Fitting a minibinder to an Anaerobiospirillum restriction endonuclease

How does a small protein grip a surface that is partly oily and partly charged? The site on this restriction endonuclease from Anaerobiospirillum is a helix on which proline and isoleucines lie among glutamates, bordered by polar loops and strands. A binder has to cover the hydrocarbon without stranding charged groups away from water.

The target sequence is: MYMTDSKAGKQRSCHDLSEYVNKIAAADHKLSHHAVSLEKAKASAFATTKIISPRANARNDLLGHGDFNKPKSMSKEELVAQMLCSKVSTKEINLEKLLQNLFDAKGFKTRCCAESTSRSATLIVSTPSNVKVSVQIKQSARPLTEPMIEIAKEVMTIYGTKHSLLVSLAGFTEKTLAAAKQNDASLKLWSAKDIAKEIIANYSNMDTQVRSCFDKVMSVK

The starting binder, 66 residues long, is: MDLKDKYKLYKKNRAGFLNYLEEIFENGDLEKLKEVREFFRKEPGIDPRFVRLFEKVYKMVIKELQ

Structure prediction before any mutation:
């Protein structure tokens, strides 16, 4: 979808949700065109899977060192993503509630669908201009496989949304990434790094409970 | 609970049935996939949108195993 309307709206200013919708749409369209680099980042972030699984035992931190005055080329985005995966793995953060808070921080309305299970939740996110996005949050220990693309498209039909966002901290298989690239521009895939980027961009408006989980990492330059 | 009971339970709730199908696909339970496929072939009155979705996904899964 696009979000214009009201006037042309393509996004000329950063009011409303144009900037956020643009971010979703840009990730969609640019992923199709910059798939080489962004998809490579996501493909090599099959490491995201490693971030999630092995860290069950390193909830303690990124340690090898509790101390981060020796930056090893990990960006703040990567540190936040690692912390996110750790906190979700230890259940200190509920991913569905985190994403609800993230969308609320951007001024969107969210609605939880009643069919949510302990490992799968669906949110319907509405912008002020009434653009609707179905967000499926899958808490699988493994990268999501290609059938999830087809299921996401059917969920759009059920809820009448024009955009779909599929979220998995474990990431997505190479075939799933390729299938998403071949689908139309209305479907996006978010891994832990994508969520981390959004947390950083919206941090000051997120709930204090969420911020208490990330404050240490957010202070790193 | 057998598959007919699950479908009957989810008949009023398509999204719930999609979540059930997704669990089967993500778990890689090939025996359950074949069981669902036979149910869809034998049971009359199944929502044809579910049948089309399932067959498309089933073909993806089977192709990947080969």

Every structure and binding outcome here is computed, and none has been measured. The starting design meets the target mainly through its second and fourth helices. Each mutant carries one binder substitution and is compared with the current lead, initially the starting design.

What is the predicted consequence of V61W for binding? It is enhanced, and this mutant becomes the current lead. Val61, in the binder's fourth helix, only grazes the target's Pro147, whereas tryptophan rests against both Pro147 and Ile151. The broad indole ring probably covers hydrocarbon that valine cannot reach. The binder's Glu64 also settles against the target's Thr145.

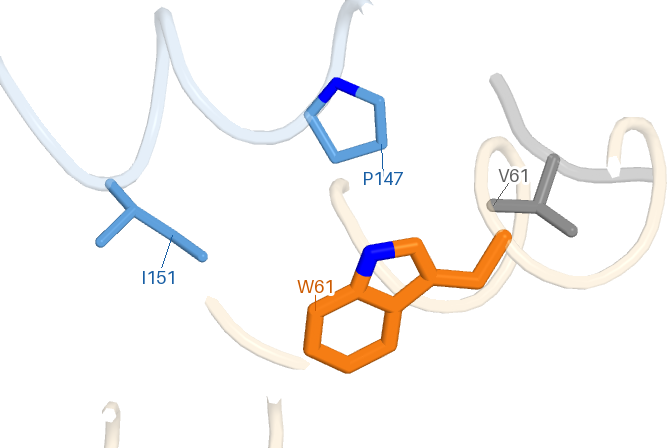
V61W beside Pro147 and Ile151, with the old side chain in gray, the new one in orange and target residues in blue. Each close-up shows one of several predicted models, with close polar atoms joined by dashes; the text follows the consensus of the predictions, so the two can differ.

Does G16M outperform the current lead in predicted binding? No, it performs on par and is not kept. At this second-helix position, glycine and methionine alike merely brush the target's Glu115. Elsewhere the binder's Leu18 gains packing, while Ala15, Asn19 and Trp61 each give up a contact, so the changes may cancel.

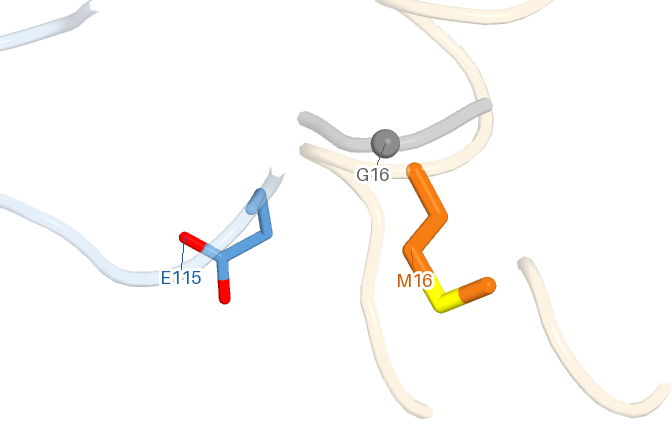
G16M near the target's Glu115.

Is L18F an upgrade or a downgrade in modelled binding? A downgrade. Leu18, in the second helix, lies against the target's Ile151 and Glu154. The phenylalanine mutant cannot be placed reliably, so its contacts are unknown, but a rigid ring may fit poorly where a branched chain sits well.

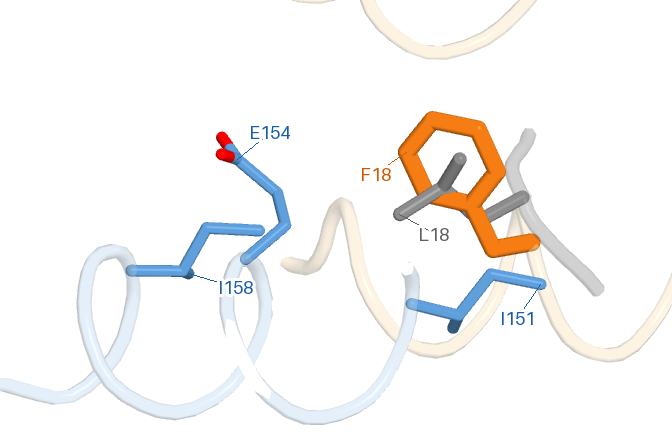
L18F with the target's Ile151, Glu154 and Ile158.

Would we expect K56Q to strengthen, weaken or preserve binding? It weakens it greatly, by this estimate. Lys56, in the fourth helix, lies along the target's Glu150 and forms a salt bridge with it. The mutant has no dependable pose, but glutamine is neutral, so loss of the charge pairing is the likely cause.

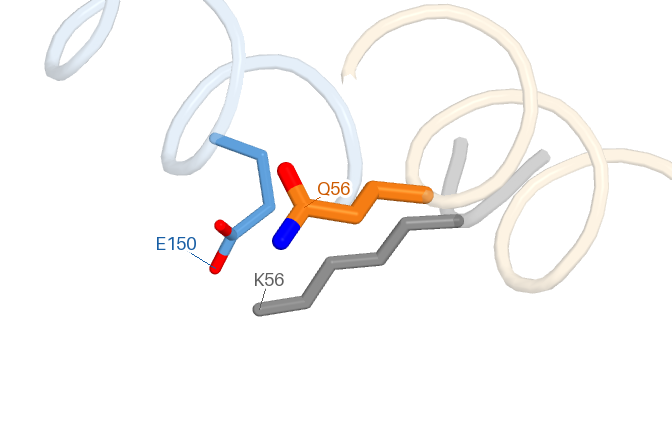
K56Q laid onto the earlier design's pose, beside the target's Glu150.

What does G28K do to predicted binding? It leaves it essentially unaltered, and the current lead stays. Gly28, in a binder loop, has no lasting contact with the target. Lysine brings a positive charge near the target's Arg142, while the binder's Glu26 gains a salt bridge to that same arginine. Repulsion and attraction may offset each other.

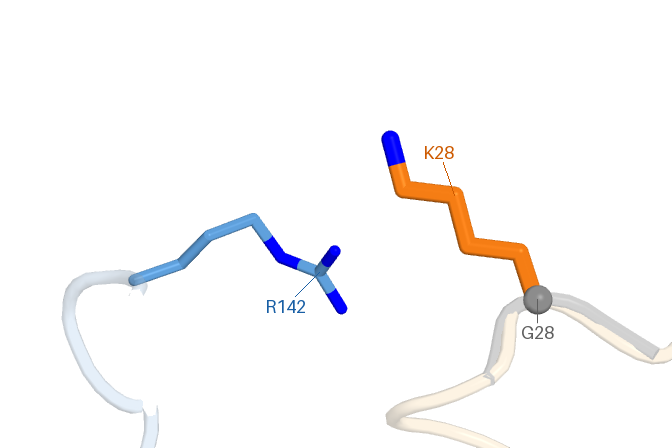
G28K near the target's Arg142.

Is it fair to say that L18A beats the current lead in computed binding? No, it underperforms. No trustworthy pose emerges, but alanine is probably too short to reproduce leucine's packing on the target's Ile151 and Glu154. Since phenylalanine also does worse, the position appears to need a particular size and shape.

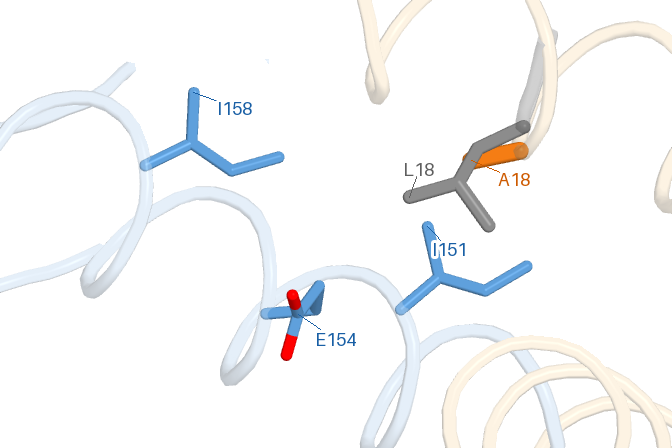
L18A laid onto the earlier design's pose, with the target's Ile151, Glu154 and Ile158.

For predicted binding, is E26V a step up or down? A step down. In the current lead, Glu26 of the second helix hydrogen bonds to the target's Ser140 and shares a backbone hydrogen bond with Arg142. Valine has no polar side-chain group and suits helices less well. Either could matter, though the mutant's placement is too uncertain to say.

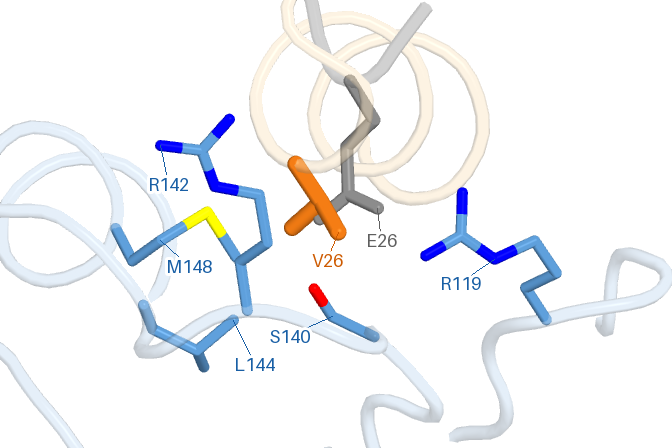
E26V among the target's Arg119, Ser140, Arg142, Leu144 and Met148.

What is our best estimate of whether N19R strengthens, weakens or preserves binding? It strengthens it, by this estimate, and becomes the current lead. Asn19, in the second helix, hydrogen bonds to the target's Lys138 and the backbone of Glu115. Arginine trades these for packing on Ser120, while bringing its positive charge close to Lys138. The binder's Glu64 gains a hydrogen bond to Thr145, and Glu26 loses its bond to Ser140. Longer reach may help, but these contacts do not clearly explain the gain.

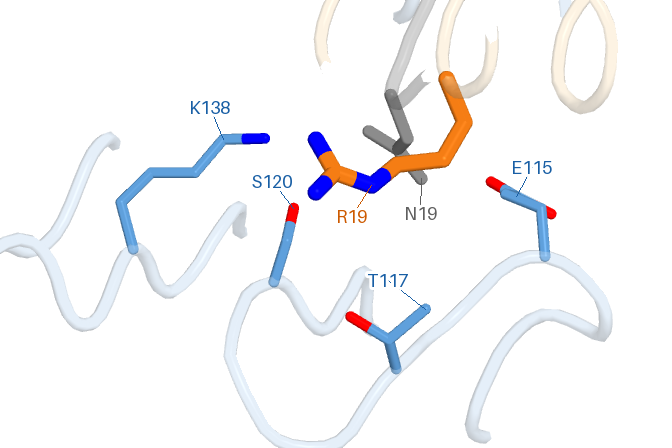
N19R with the target's Glu115, Thr117, Ser120 and Lys138.

How does W61F affect predicted binding? It reduces it. Tryptophan covers the target's Pro147 and Ile151, but phenylalanine holds no stable contact. The binder's Glu64 also loses its hydrogen bond to Thr145, although Glu26 gains a salt bridge to Lys138. Taken with valine, this suggests that tryptophan's size matters beyond being oily or aromatic.

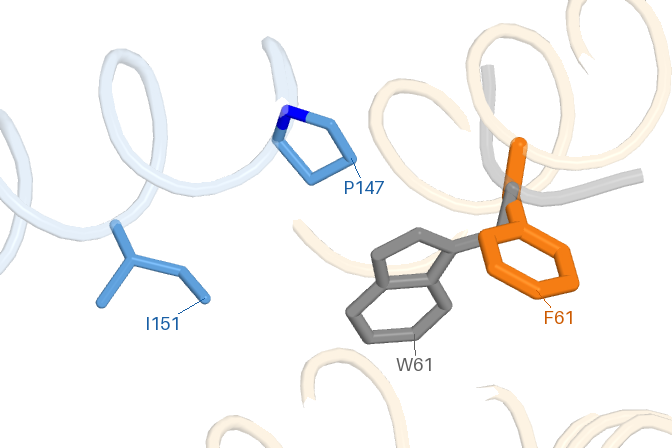
W61F beside the target's Pro147 and Ile151.

Does L53M do better than the current lead in modelled binding? Yes, by a wide margin, and it takes over as the current lead. Leu53, in the fourth helix, touches the target's Glu150 and Glu154, while methionine retains only Glu154. Its binder neighbors gain, however: Phe50 now meets Glu154, and Val57 meets Ile151. The flexible, unbranched chain plausibly lets the whole helix seat better.

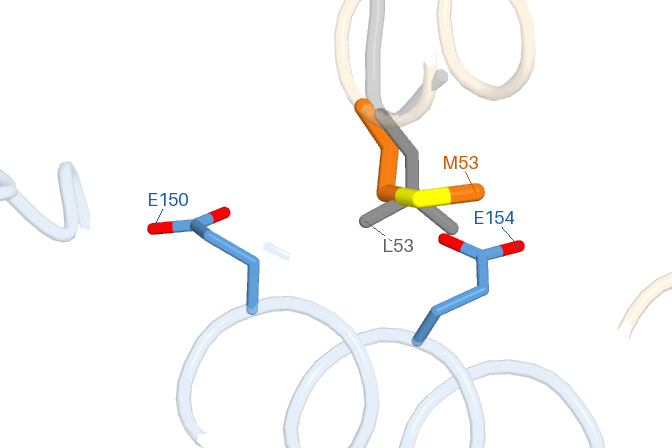
L53M near the target's Glu150 and Glu154, with the old binder laid onto the new pose.

Is E26F a predicted upgrade or downgrade for binding? A large downgrade. Glu26 now only skims the target's Arg119. Phenylalanine presses against Arg119, Lys138 and Met148, with a backbone hydrogen bond to Arg119. The binder shifts, gaining polar contacts through Arg19, Glu22 and Glu23 but losing Val57's packing on the target's Ile151. Added contacts apparently do not repay a disturbed fit.

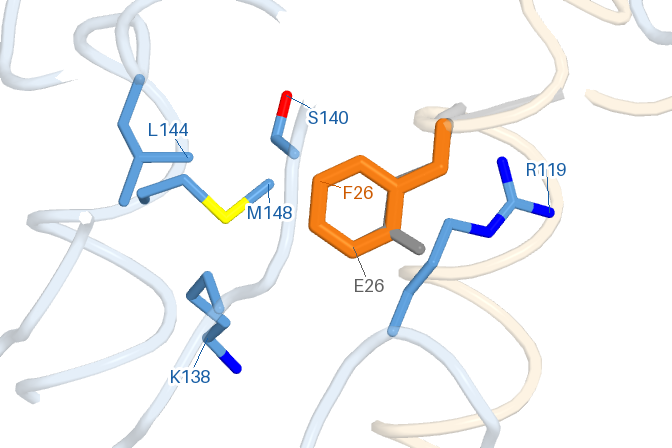
E26F near the target's Arg119, Lys138 and Met148, with the old binder laid onto the new pose.

Should we expect R19H to strengthen, weaken or preserve binding? The estimate is that it weakens it sharply. In the current lead, Arg19 lies against the target's Glu115 and Ser120 and hydrogen bonds to Ser120. Histidine replaces all this with a hydrogen bond to Thr122. Its short, mostly neutral side chain probably cannot span the same surface, and easing the repulsion from Lys138 does not seem to compensate.

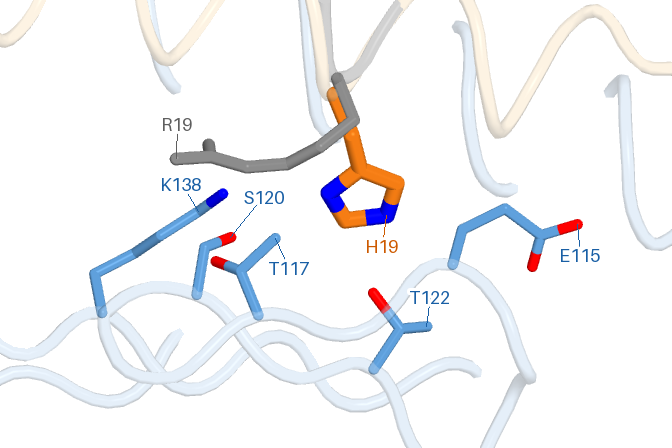
R19H with the target's Glu115, Ser120, Thr122 and Lys138.

What follows for predicted binding from E26D? It is greatly reduced. Aspartate keeps the charge but is shorter by one methylene, and the mutant has no convincing pose. Glutamate's light touch on the target's Arg119 does not explain such a loss. Valine, phenylalanine and aspartate all favor helices less than glutamate does, which may contribute.

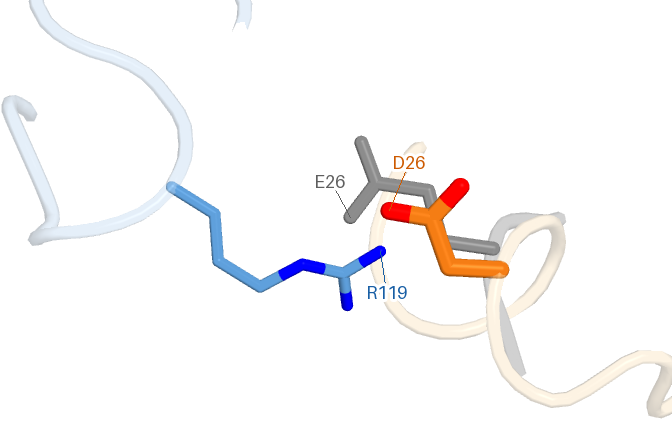
E26D laid onto the earlier design's pose, near the target's Arg119.

Does the reversion R19N surpass the current lead in computed binding? No, it falls far short. Asparagine hydrogen bonds to the target's Ser120 and the backbone of Glu115, but lacks arginine's packing on them. The binder's Glu22 gains contact with Met148, while Ala15 loses Ile158, Phe50 loses Glu154, and Glu64 loses its hydrogen bond to Thr145. As with histidine, hydrogen bonding seems a poor substitute for arginine's long chain.

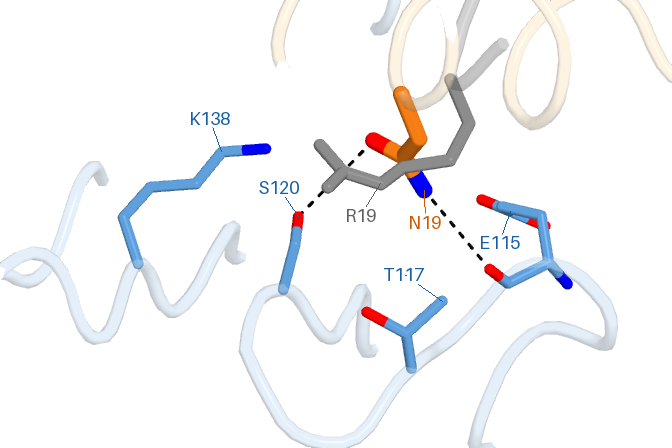
R19N with the target's Glu115, Thr117, Ser120 and Lys138.

Does F50V rank as an upgrade or a downgrade in predicted binding? A steep downgrade. Phe50, in the fourth helix, leans on the target's Glu154, whereas valine makes no persistent contact. The binder moves, and its Val57 comes off Ile151. The ring likely braces the helix in position.

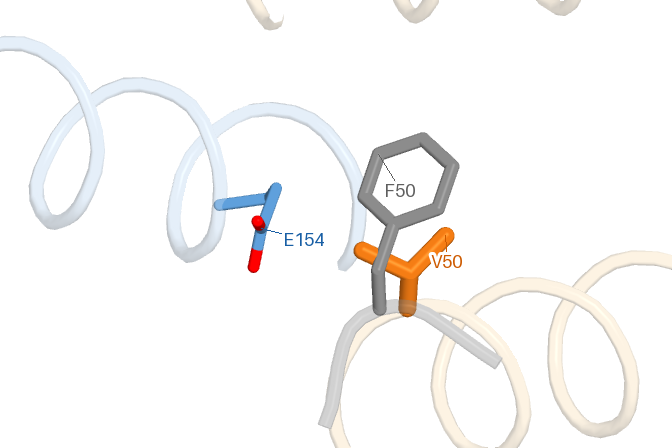
F50V beside the target's Glu154.

Is E22D expected to strengthen, weaken or preserve binding? It weakens it severely, by this estimate. Glu22, in the second helix, forms a salt bridge with the target's Lys138 and rests on Ile151. The mutant's pose is unreliable, but aspartate may well be too short to do both jobs despite having the same charge.

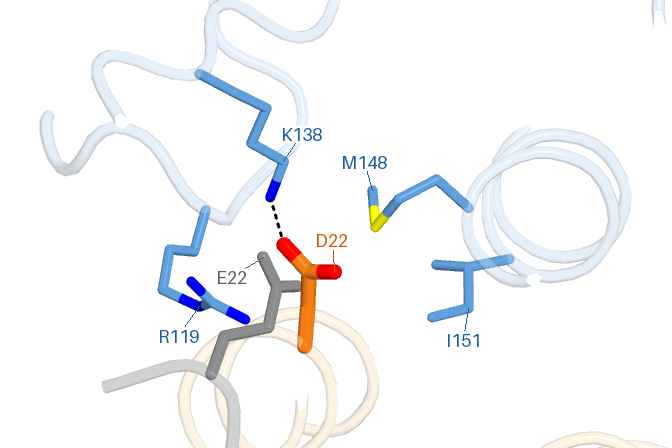
E22D with the target's Arg119, Lys138, Met148 and Ile151.

The best design overall carries V61W, N19R and L53M. It is predicted to bind far better than the start, and its interface is modelled with confidence.

Its sequence is: MDLKDKYKLYKKNRAGFLRYLEEIFENGDLEKLKEVREFFRKEPGIDPRFVRMFEKVYKMWIKELQ

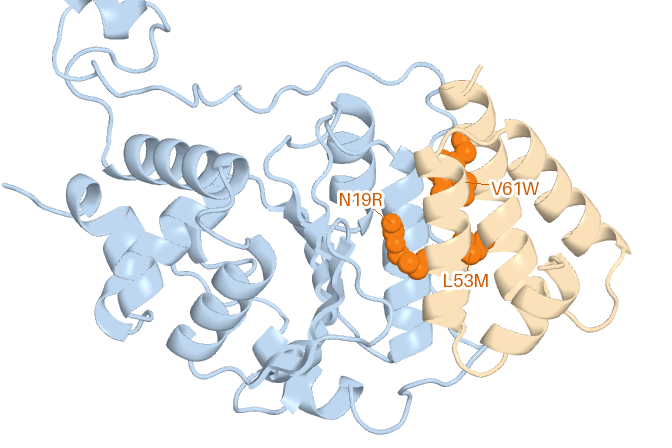
The whole final complex, with the target in pale blue, the binder in pale orange and side chains that differ from the start as orange spheres.

So what does this target want? The predictions favor close-fitting nonpolar side chains along its helix: a large Trp61 over Pro147 and Ile151, a medium-sized Leu18 on Ile151 and Glu154, and a flexible Met53 with a bulky Phe50 against Glu154. The binder's Arg14, Ala15, Val57, Met60 and Glu64 complete the contact surface, though their own preferences are untested.

Around that core, the predictions favor long charged side chains that also pack: Lys56 for the target's Glu150, Glu22 for its Lys138, and Arg19 across its Glu115 and Ser120. Glutamate is also preferred at binder position 26, for less clear reasons, while the larger side chains tried at 16 and 28 add no benefit. The modelled results argue against shortening the charged side chains, neutralizing position 56, shrinking 50 or 61, resizing 18, or adding bulk at 26 that shifts the binder on the target.